Client: The target is a response regulator receiver domain-containing protein from Parapedobacter.

Target sequence: MNILIIEDEQLAVYMVSQQLRRLKPNAQIIGIKDSVASSVEWLTEHAAAPDLIIMDIGLADGQSFDIFDQTSVKCPVIFLTSHEEYALKAFALKNSLGYLLKPVKKEELEAALAKFDHMMEFFKYRQDVIV

Starting minibinder: MSEWNKKLLRIFEKNLDDSEILYYAVQVGKGLENGKPSYKYYARKLGKQPPKKAYKIIEEAEELYSPEIVKEMKKKLEEVLNQ

The two are predicted to dock like this:
């Protein structure tokens, strides 16, 4: 499983990375981006590479929601935030799996990853039945 | 990697079991340094942690912030604890 992290605060990156290593030991963090601009550039070149994106809403150069307007996001997203006020906007995105308050608690990340796993098993099952 | 991020990584590795306390302390320091009112929210969160751990982690943050900011971080925590 390939994970892209979009987060501009290095401590948050360390904390999420440590939790991911414990919860998903076979996962690889294939990129860490700290801005809307760098995320758009990376995703424009590597749109199909990540299986999951963990994405902070507040970035130095704007809101990460703007990424969806500028490039293709083809995988599920778990949003991180310092505040709860963006929950409705996050849930309006078809790619959204969750909306978690920072600092991210292990149990909350585990639950969001369980939703990811369940969704992937559901899509795999439907593909096997149809094909 | 910046010198600031190297110091942060060392402090993070020393405090793996208390990383939430470290997160709150770092946010207080950043908010105070940048004059952002968000430090108040994180000071309240920090004040709900065990006081010995909170002060210990603020003291370790001396590598990250100026002595003036660290003094203010301790002052803001003390204010919250006395409320």
């Amino acid at each position: 499983m390939n994970i892209l992290i979009i987060e501009d605060e290095q401590l948050a990156v360390y904390m999420v990375s440590q939790q991911l290593r414990r919860l998903k030991p076979n996962a690889q963090i294939i990129g860490i981006k700290d801005s809307v601009a760098s995320s758009v550039e990376w995703l424009t070149e590597h749109a199909a590479a990540p299986d999951l994106i963990i994405m902070d809403i507040g970035l130095a150069d704007g809101q990460s929601f703007d990424i969806f307007d500028q490039t293709s996001v083809k995988c599920p997203v778990i949003f991180l935030t310092s505040h709860e006020e963006y929950a409705l906007k996050a849930f309006a995105l078809k790619n959204s799996l969750g909306y978690l308050l920072k600092p991210v608690k292990k149990e909350e990340l585990e639950a969001a990853l369980a939703k990811f796993d369940h969704m992937m098993e559901f899509f795999k099952y439907r593909q096997d039945v149809i094909v | 990697m910046s010198e600031w991020n190297k110091k942060l990584l060392r402090i993070f590795e020393k405090n793996l079991d208390d990383s939430e306390i470290l997160y709150y302390a770092v946010q207080v320091g950043k908010g105070l340094e940048n004059g952002k009112p968000s430090y108040k929210y994180y000071a309240r969160k920090l004040g709900k942690q065990p006081p010995k751990k909170a002060y210990k982690i603020i003291e370790e943050a001396e590598e990250l912030y100026s002595p003036e900011i660290v003094k203010e971080m301790k002052k803001k925590l003390e204010e919250v604890l006395n409320q």

Consultant: All structures here, and all judgements of whether binding rises, falls or holds, are computed rather than measured.

Client: What does Y65F in the binder do to the strength of the complex?

Consultant: It is predicted to strengthen it, so this variant becomes the running best. The mutation removes a hydroxyl from a loop residue. Neither Tyr65 nor Phe65 keeps in touch with the target, so the contacts do not explain the gain.

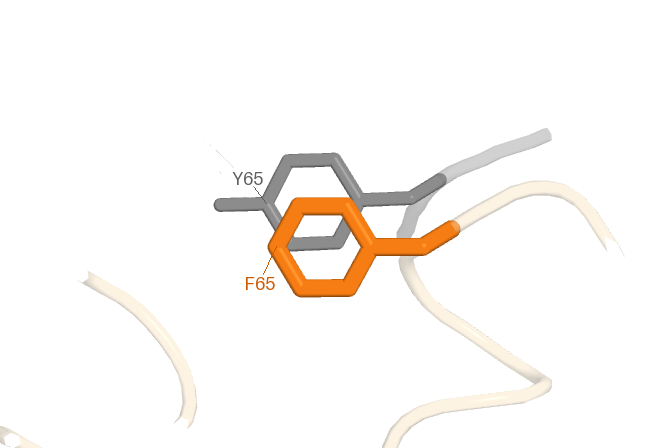
Y65F, with no target residue near enough to draw; in close-ups the old side chain is gray, the new one orange and target residues blue. Throughout, dashed lines are the polar contacts of just the one model drawn; only those that persist from model to model count as bonds in the text.

Client: Is S19L a neutral change as far as binding goes?

Consultant: No, it is predicted to be highly detrimental. Ser19, in the binder's second helix, lies against the target's Met15, but with leucine the complex cannot be modelled reliably. Although leucine often suits a methionine neighbour, this spot probably lacks room. Ser19 stays.

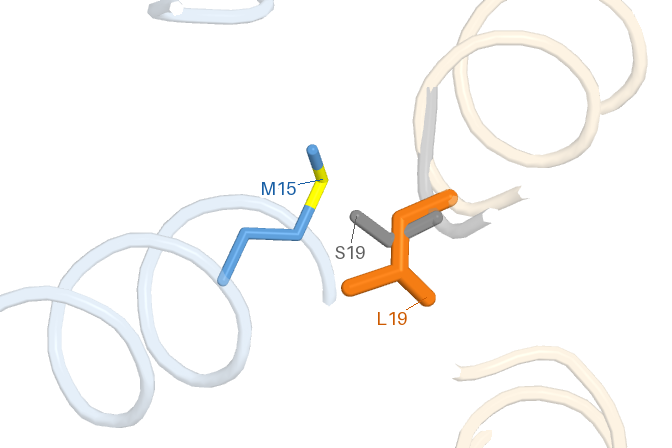
S19L beside the target's Met15.

Client: Any binding penalty from K71E?

Consultant: None is predicted, and no bonus either. The mutation reverses a charge in the binder's fifth helix, where neither side chain engages the target. It is not carried forward.

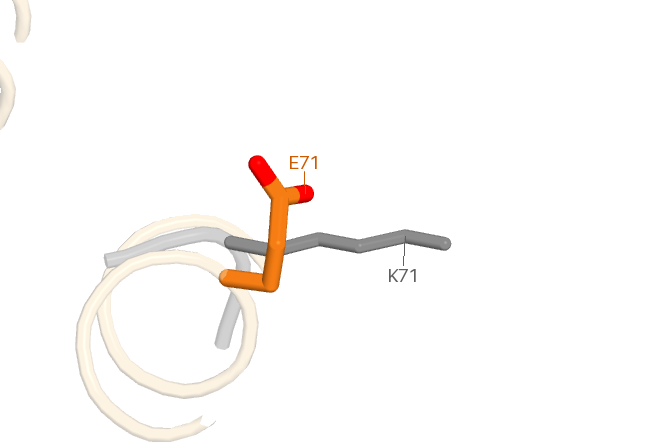
K71E, with no target residue close enough to show.

Client: Should the variant combining F12V, G31A, E33K and Y55F bind worse than the running best?

Consultant: No, it is expected to bind better, and all four mutations carry forward. Only position 12, in the binder's first helix, meets the target. Phe12 touches the target's Leu11, Tyr14, Met15 and Gln18; the smaller Val12 keeps all but Leu11.

Nearby, the binder's Leu9 and Glu13 now reach Gln18, and its Asn5 rests against Tyr14 while leaving Gln10. Its Ser19 lets go of Met15, and its Leu22 of Leu11. Valine may let the helix settle differently, but the mutations in the second and fourth helices could matter too, so none can take the credit alone.

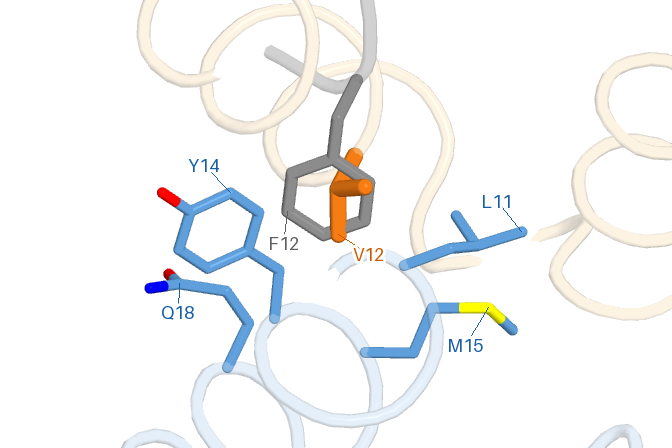
F12V among the target's Leu11, Tyr14, Met15 and Gln18.

Client: How would you characterise the impact of E20W on the bound state?

Consultant: The prediction is a strong destabilisation. Glu20, in the binder's second helix, lies along the target's Pro103 and Lys105, and with tryptophan no dependable bound arrangement emerges. A large, uncharged ring is probably a poor substitute for an acid beside this lysine-bearing loop. Glu20 stays.

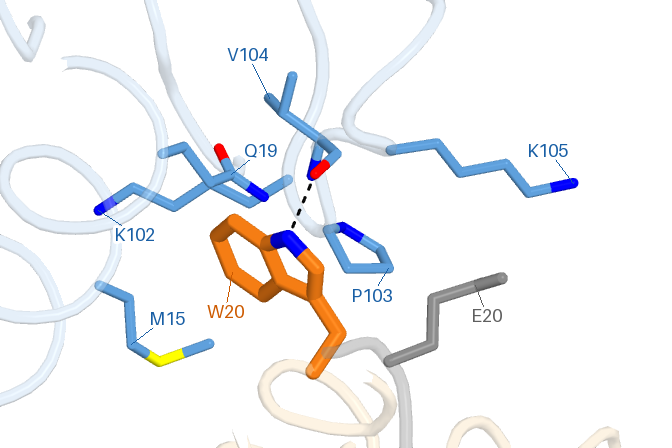
E20W near the target's Met15, Gln19 and Lys102 to Lys105.

Client: Is the L9W variant predicted to be the better binder here?

Consultant: No, it is predicted to be far worse. Leu9, in the binder's first helix, touches the target's Tyr14 and Gln18. Trp9 keeps both and adds Ser17 and Arg21, while backbone hydrogen bonds link Gln18 to the binder's Trp9 and Glu13. These additions do not explain the loss, though the ring might strain the fit. Touching more of the target is no guarantee of improvement, and Leu9 stays.

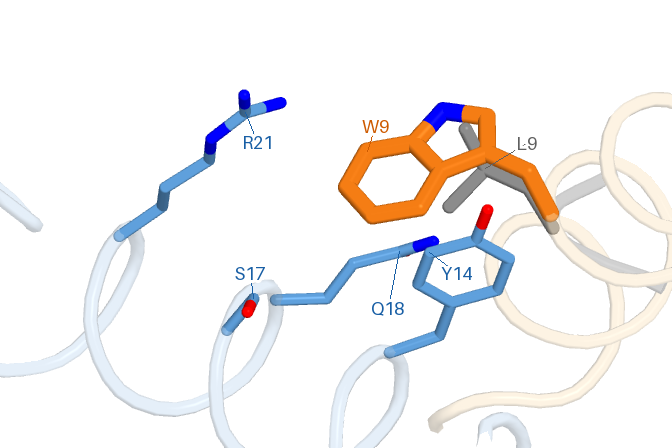
L9W with the target's Tyr14, Ser17, Gln18 and Arg21.

Client: What do V12W, E13Q, E20D and Q27L together do to the strength of the complex?

Consultant: They are predicted to weaken it greatly, leaving no trustworthy model of the complex. All four alter interface residues. In the running best, Val12 sits against the target's Tyr14, Met15 and Gln18, Glu13 against Gln18, and Glu20 against Pro103 and Lys105, while Gln27 hydrogen-bonds to the target's Glu9. Tryptophan could crowd its site, and leucine's side chain cannot hydrogen-bond, but this variant cannot separate the causes. None is kept.

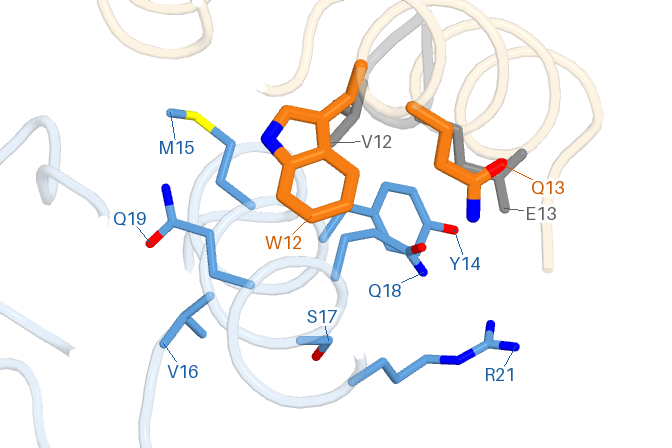
V12W and E13Q, laid onto the earlier design's pose, near the target's Tyr14, Met15, Gln18 and Gln19.

Client: Is Q27H a neutral change for binding?

Consultant: No, it is predicted to be beneficial, and it joins the running best. Like Gln27, His27 in the binder's second helix hydrogen-bonds to the target's Glu9, while the binder's Tyr23 loses touch with Leu11. The stiffer ring may present its hydrogen-bond donor to the acid more favourably, though the contacts alone show no clear advantage.

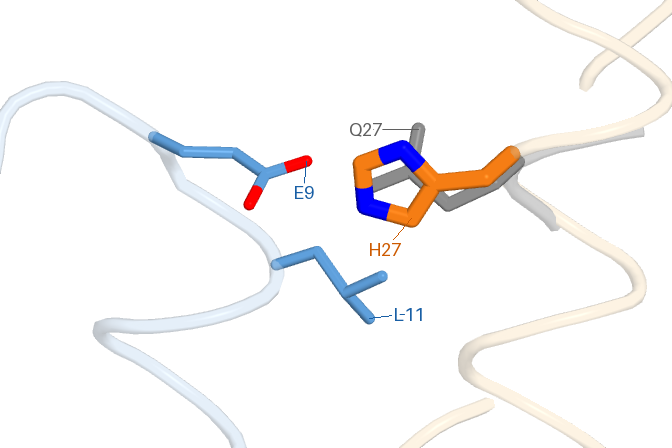
Q27H beside the target's Glu9 and Leu11.

Client: Any binding penalty from L16F?

Consultant: Yes, a penalty is predicted. Leu16, in the loop between the binder's first two helices, nestles against the target's Gln18, Gln19 and Arg22. Phe16 does too, but the binder's Asp17 loses its salt bridge to Arg22, its Leu9 leaves Gln18, and its Glu20 leaves Lys105. The ring plausibly pushes its neighbours out of position, so Leu16 stays.

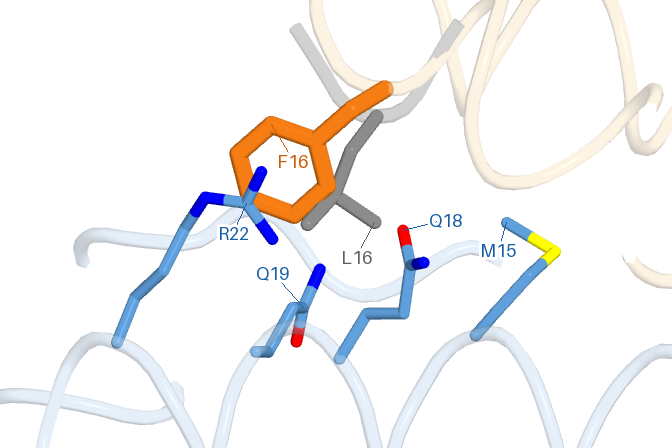
L16F with the target's Met15, Gln18, Gln19 and Arg22.

Client: Should a variant with L8I, L16K, K36D and E59K bind worse than the running best?

Consultant: Yes, it is expected to bind much worse, and it is set aside. In the binder's first helix, Ile8 keeps Leu8's contacts with the target's Leu11 and Tyr14 but misses Gln10. Lys16 only grazes Gln18, giving up Gln19 and Arg22. Binder positions 36 and 59 stay clear of the target.

The binder's His27 lies more closely against the target's Glu9, but its Leu9 and Glu13 leave Gln18, and its Asp17 loses the salt bridge to Arg22. Putting a positive charge near that arginine is a plausible cause, though it is not isolated here.

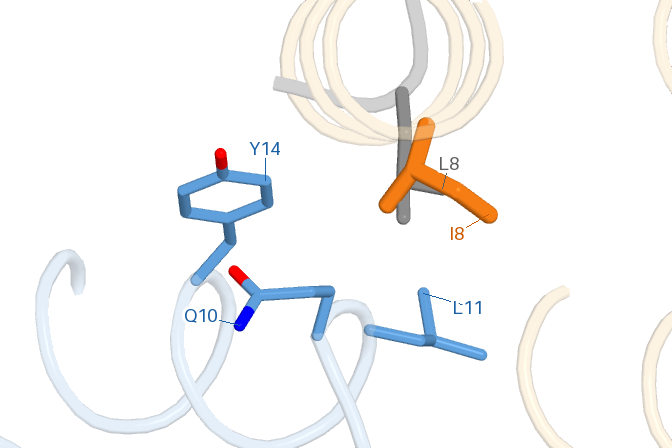
L8I by the target's Gln10, Leu11 and Tyr14.

Client: How would you characterise the impact of Y24W on the bound state?

Consultant: It is predicted to be heavily destabilised. Tyr24, in the binder's second helix, rests on the target's Pro103, a common pairing of aromatic ring and proline. Trp24 does too, yet the binder's Lys30 loses its salt bridge to the target's Glu9, and its Leu9 parts from Gln18. The larger ring may shift the whole binder. Tyr24 stays.

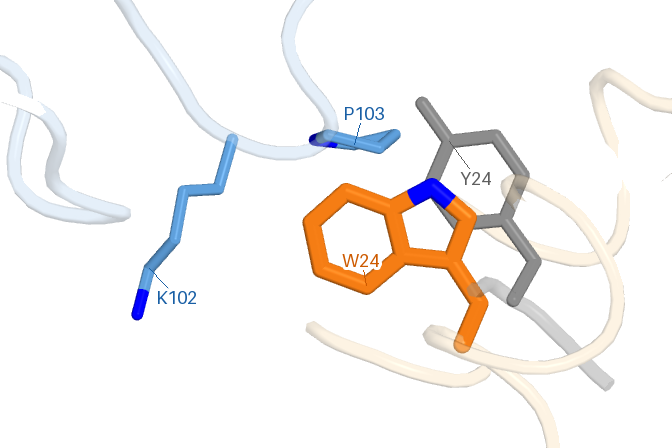
Y24W next to the target's Lys102 and Pro103.

Client: Is the variant with E20D alone predicted to be the better binder?

Consultant: No, it is predicted to be comparable, and Glu20 stays. The shorter Asp20 still touches the target's Pro103 but no longer reaches Lys105, so that direct contact appears dispensable while the negative charge remains. This also suggests that E20D alone does not account for the large loss in the earlier combination.

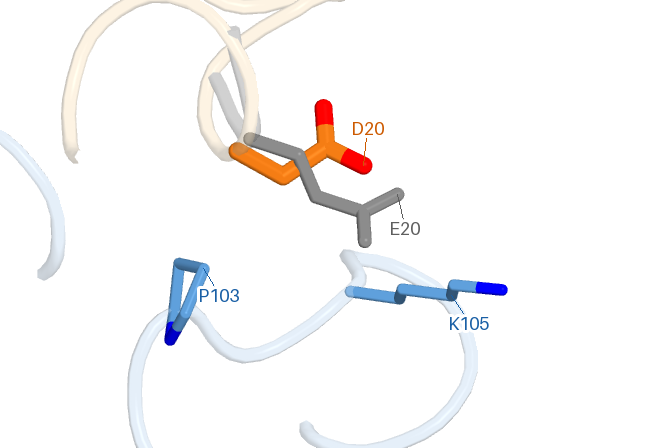
E20D near the target's Pro103 and Lys105.

Client: What does E20L do to the strength of the complex?

Consultant: It is predicted to weaken it, so it is dropped. Leu20 touches the target's Pro103 and Lys105 just as Glu20 does. Since aspartate is tolerated while leucine and tryptophan are not, the likely preference is for an acid near the target's Lys102 and Lys105, with tryptophan's bulk perhaps adding to its cost.

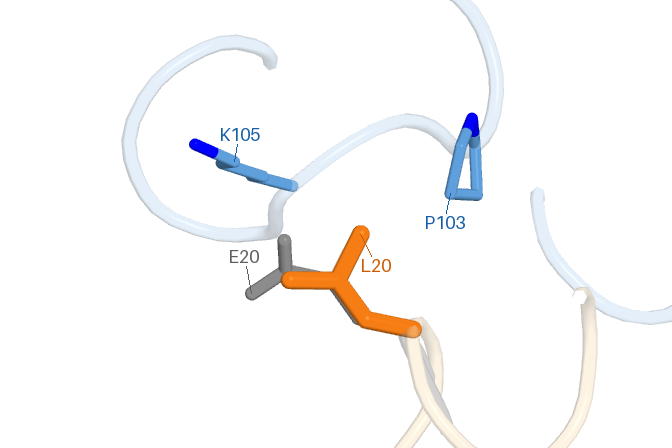
E20L near the target's Pro103 and Lys105.

Client: Is E13H neutral as far as binding goes?

Consultant: No, it is predicted to be detrimental. Glu13, in the binder's first helix, leans on the target's Gln18. His13 hydrogen-bonds to it instead, and the binder's Leu16 gains a backbone hydrogen bond with Gln19. Those bonds do not explain the decline; losing the negative charge might. Glu13 stays.

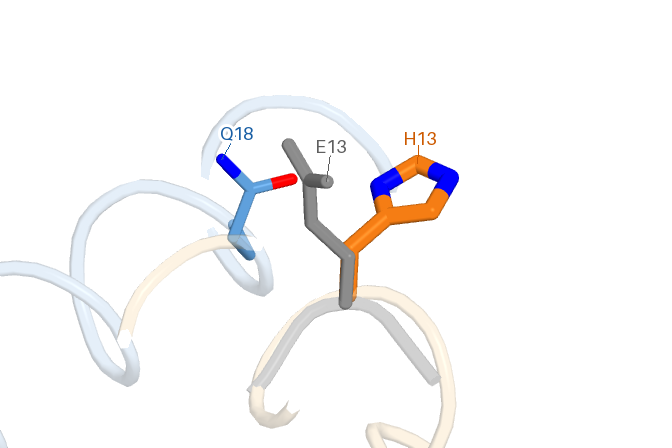
E13H beside the target's Gln18.

Client: Any binding penalty from M1F?

Consultant: Yes, the prediction shows one. Met1, at the binder's loose amino terminus, only brushes the target's Tyr14. Phe1 sits firmly against it, but the binder's Leu9 loses Gln18. The new aromatic pairing may draw the first helix out of place, and Met1 stays.

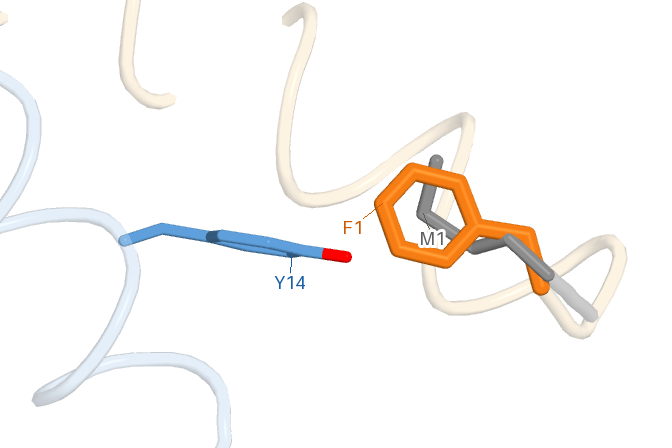
M1F beside the target's Tyr14.

Client: Should the K30S variant bind worse than the running best?

Consultant: Yes, it is expected to bind far worse, and its placement on the target becomes uncertain. Lys30, in the binder's second helix, forms a salt bridge with the target's Glu9. Serine has neither the charge nor the reach to replace it, which suggests this pairing is an anchor. Lys30 stays.

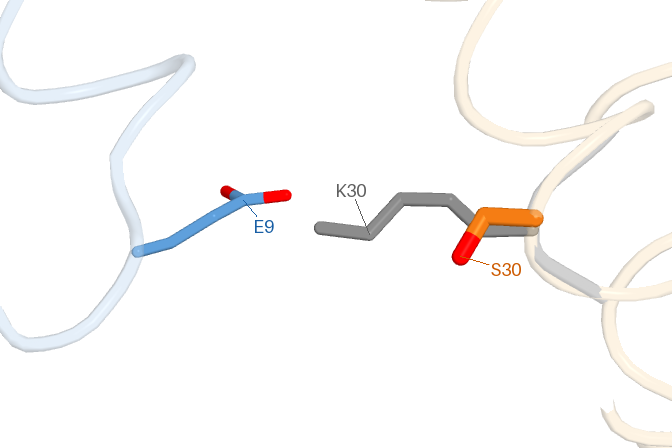
K30S, laid onto the earlier design's pose, near the target's Glu9.

Client: How would you characterise the impact of E13D on the bound state?

Consultant: It is predicted to be essentially unaltered, so Glu13 stays. Asp13 keeps the contact with the target's Gln18 and adds a hydrogen bond to it. Histidine also forms such a bond yet fares worse, so retaining the acid seems to matter more than gaining the bond.

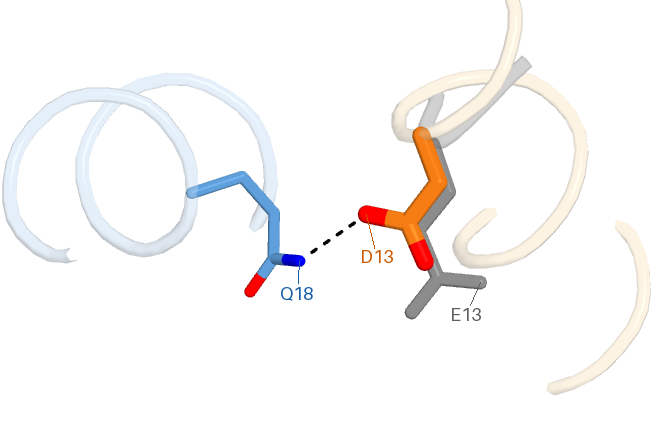
E13D beside the target's Gln18.

Client: Which design comes out best overall?

Consultant: The one carrying F12V, Q27H, G31A, E33K, Y55F and Y65F. It is predicted to bind far better than the starting design, and its interface is modelled with confidence.

Final sequence: MSEWNKKLLRIVEKNLDDSEILYYAVHVGKALKNGKPSYKYYARKLGKQPPKKAFKIIEEAEELFSPEIVKEMKKKLEEVLNQ

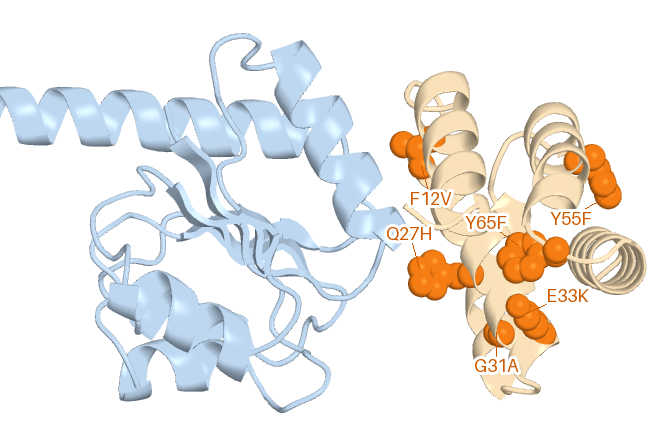
The whole final complex, with the target pale blue, the binder pale orange and side chains that differ from the start as orange spheres.

Client: What does this target want from a binder?

Consultant: The predictions favour modest hydrophobic side chains along the target's helix from Gln10 to Arg22. The binder's Leu8, Leu9, Val12, Leu16 and Val26 provide these, flanked by Asn5 at Tyr14. The binder's Tyr23 and Tyr24 cover the target's Pro103, with Tyr23 also reaching Met15 and Lys102.

Around that core, they favour complementary polar groups. The target's Glu9 takes a hydrogen bond from the binder's His27 and a salt bridge from its Lys30, while the target's Arg22 pairs with the binder's Asp17. Binder positions 13 and 20 do best with an acid, either glutamate or aspartate, and position 19 seems to need a small side chain.

They disfavour added bulk at binder positions 1, 9, 16, 19 and 24, replacing the acids at 13 and 20 with uncharged residues, and giving up Lys30. A new contact is a poor guide by itself, especially when it comes at the cost of established ones.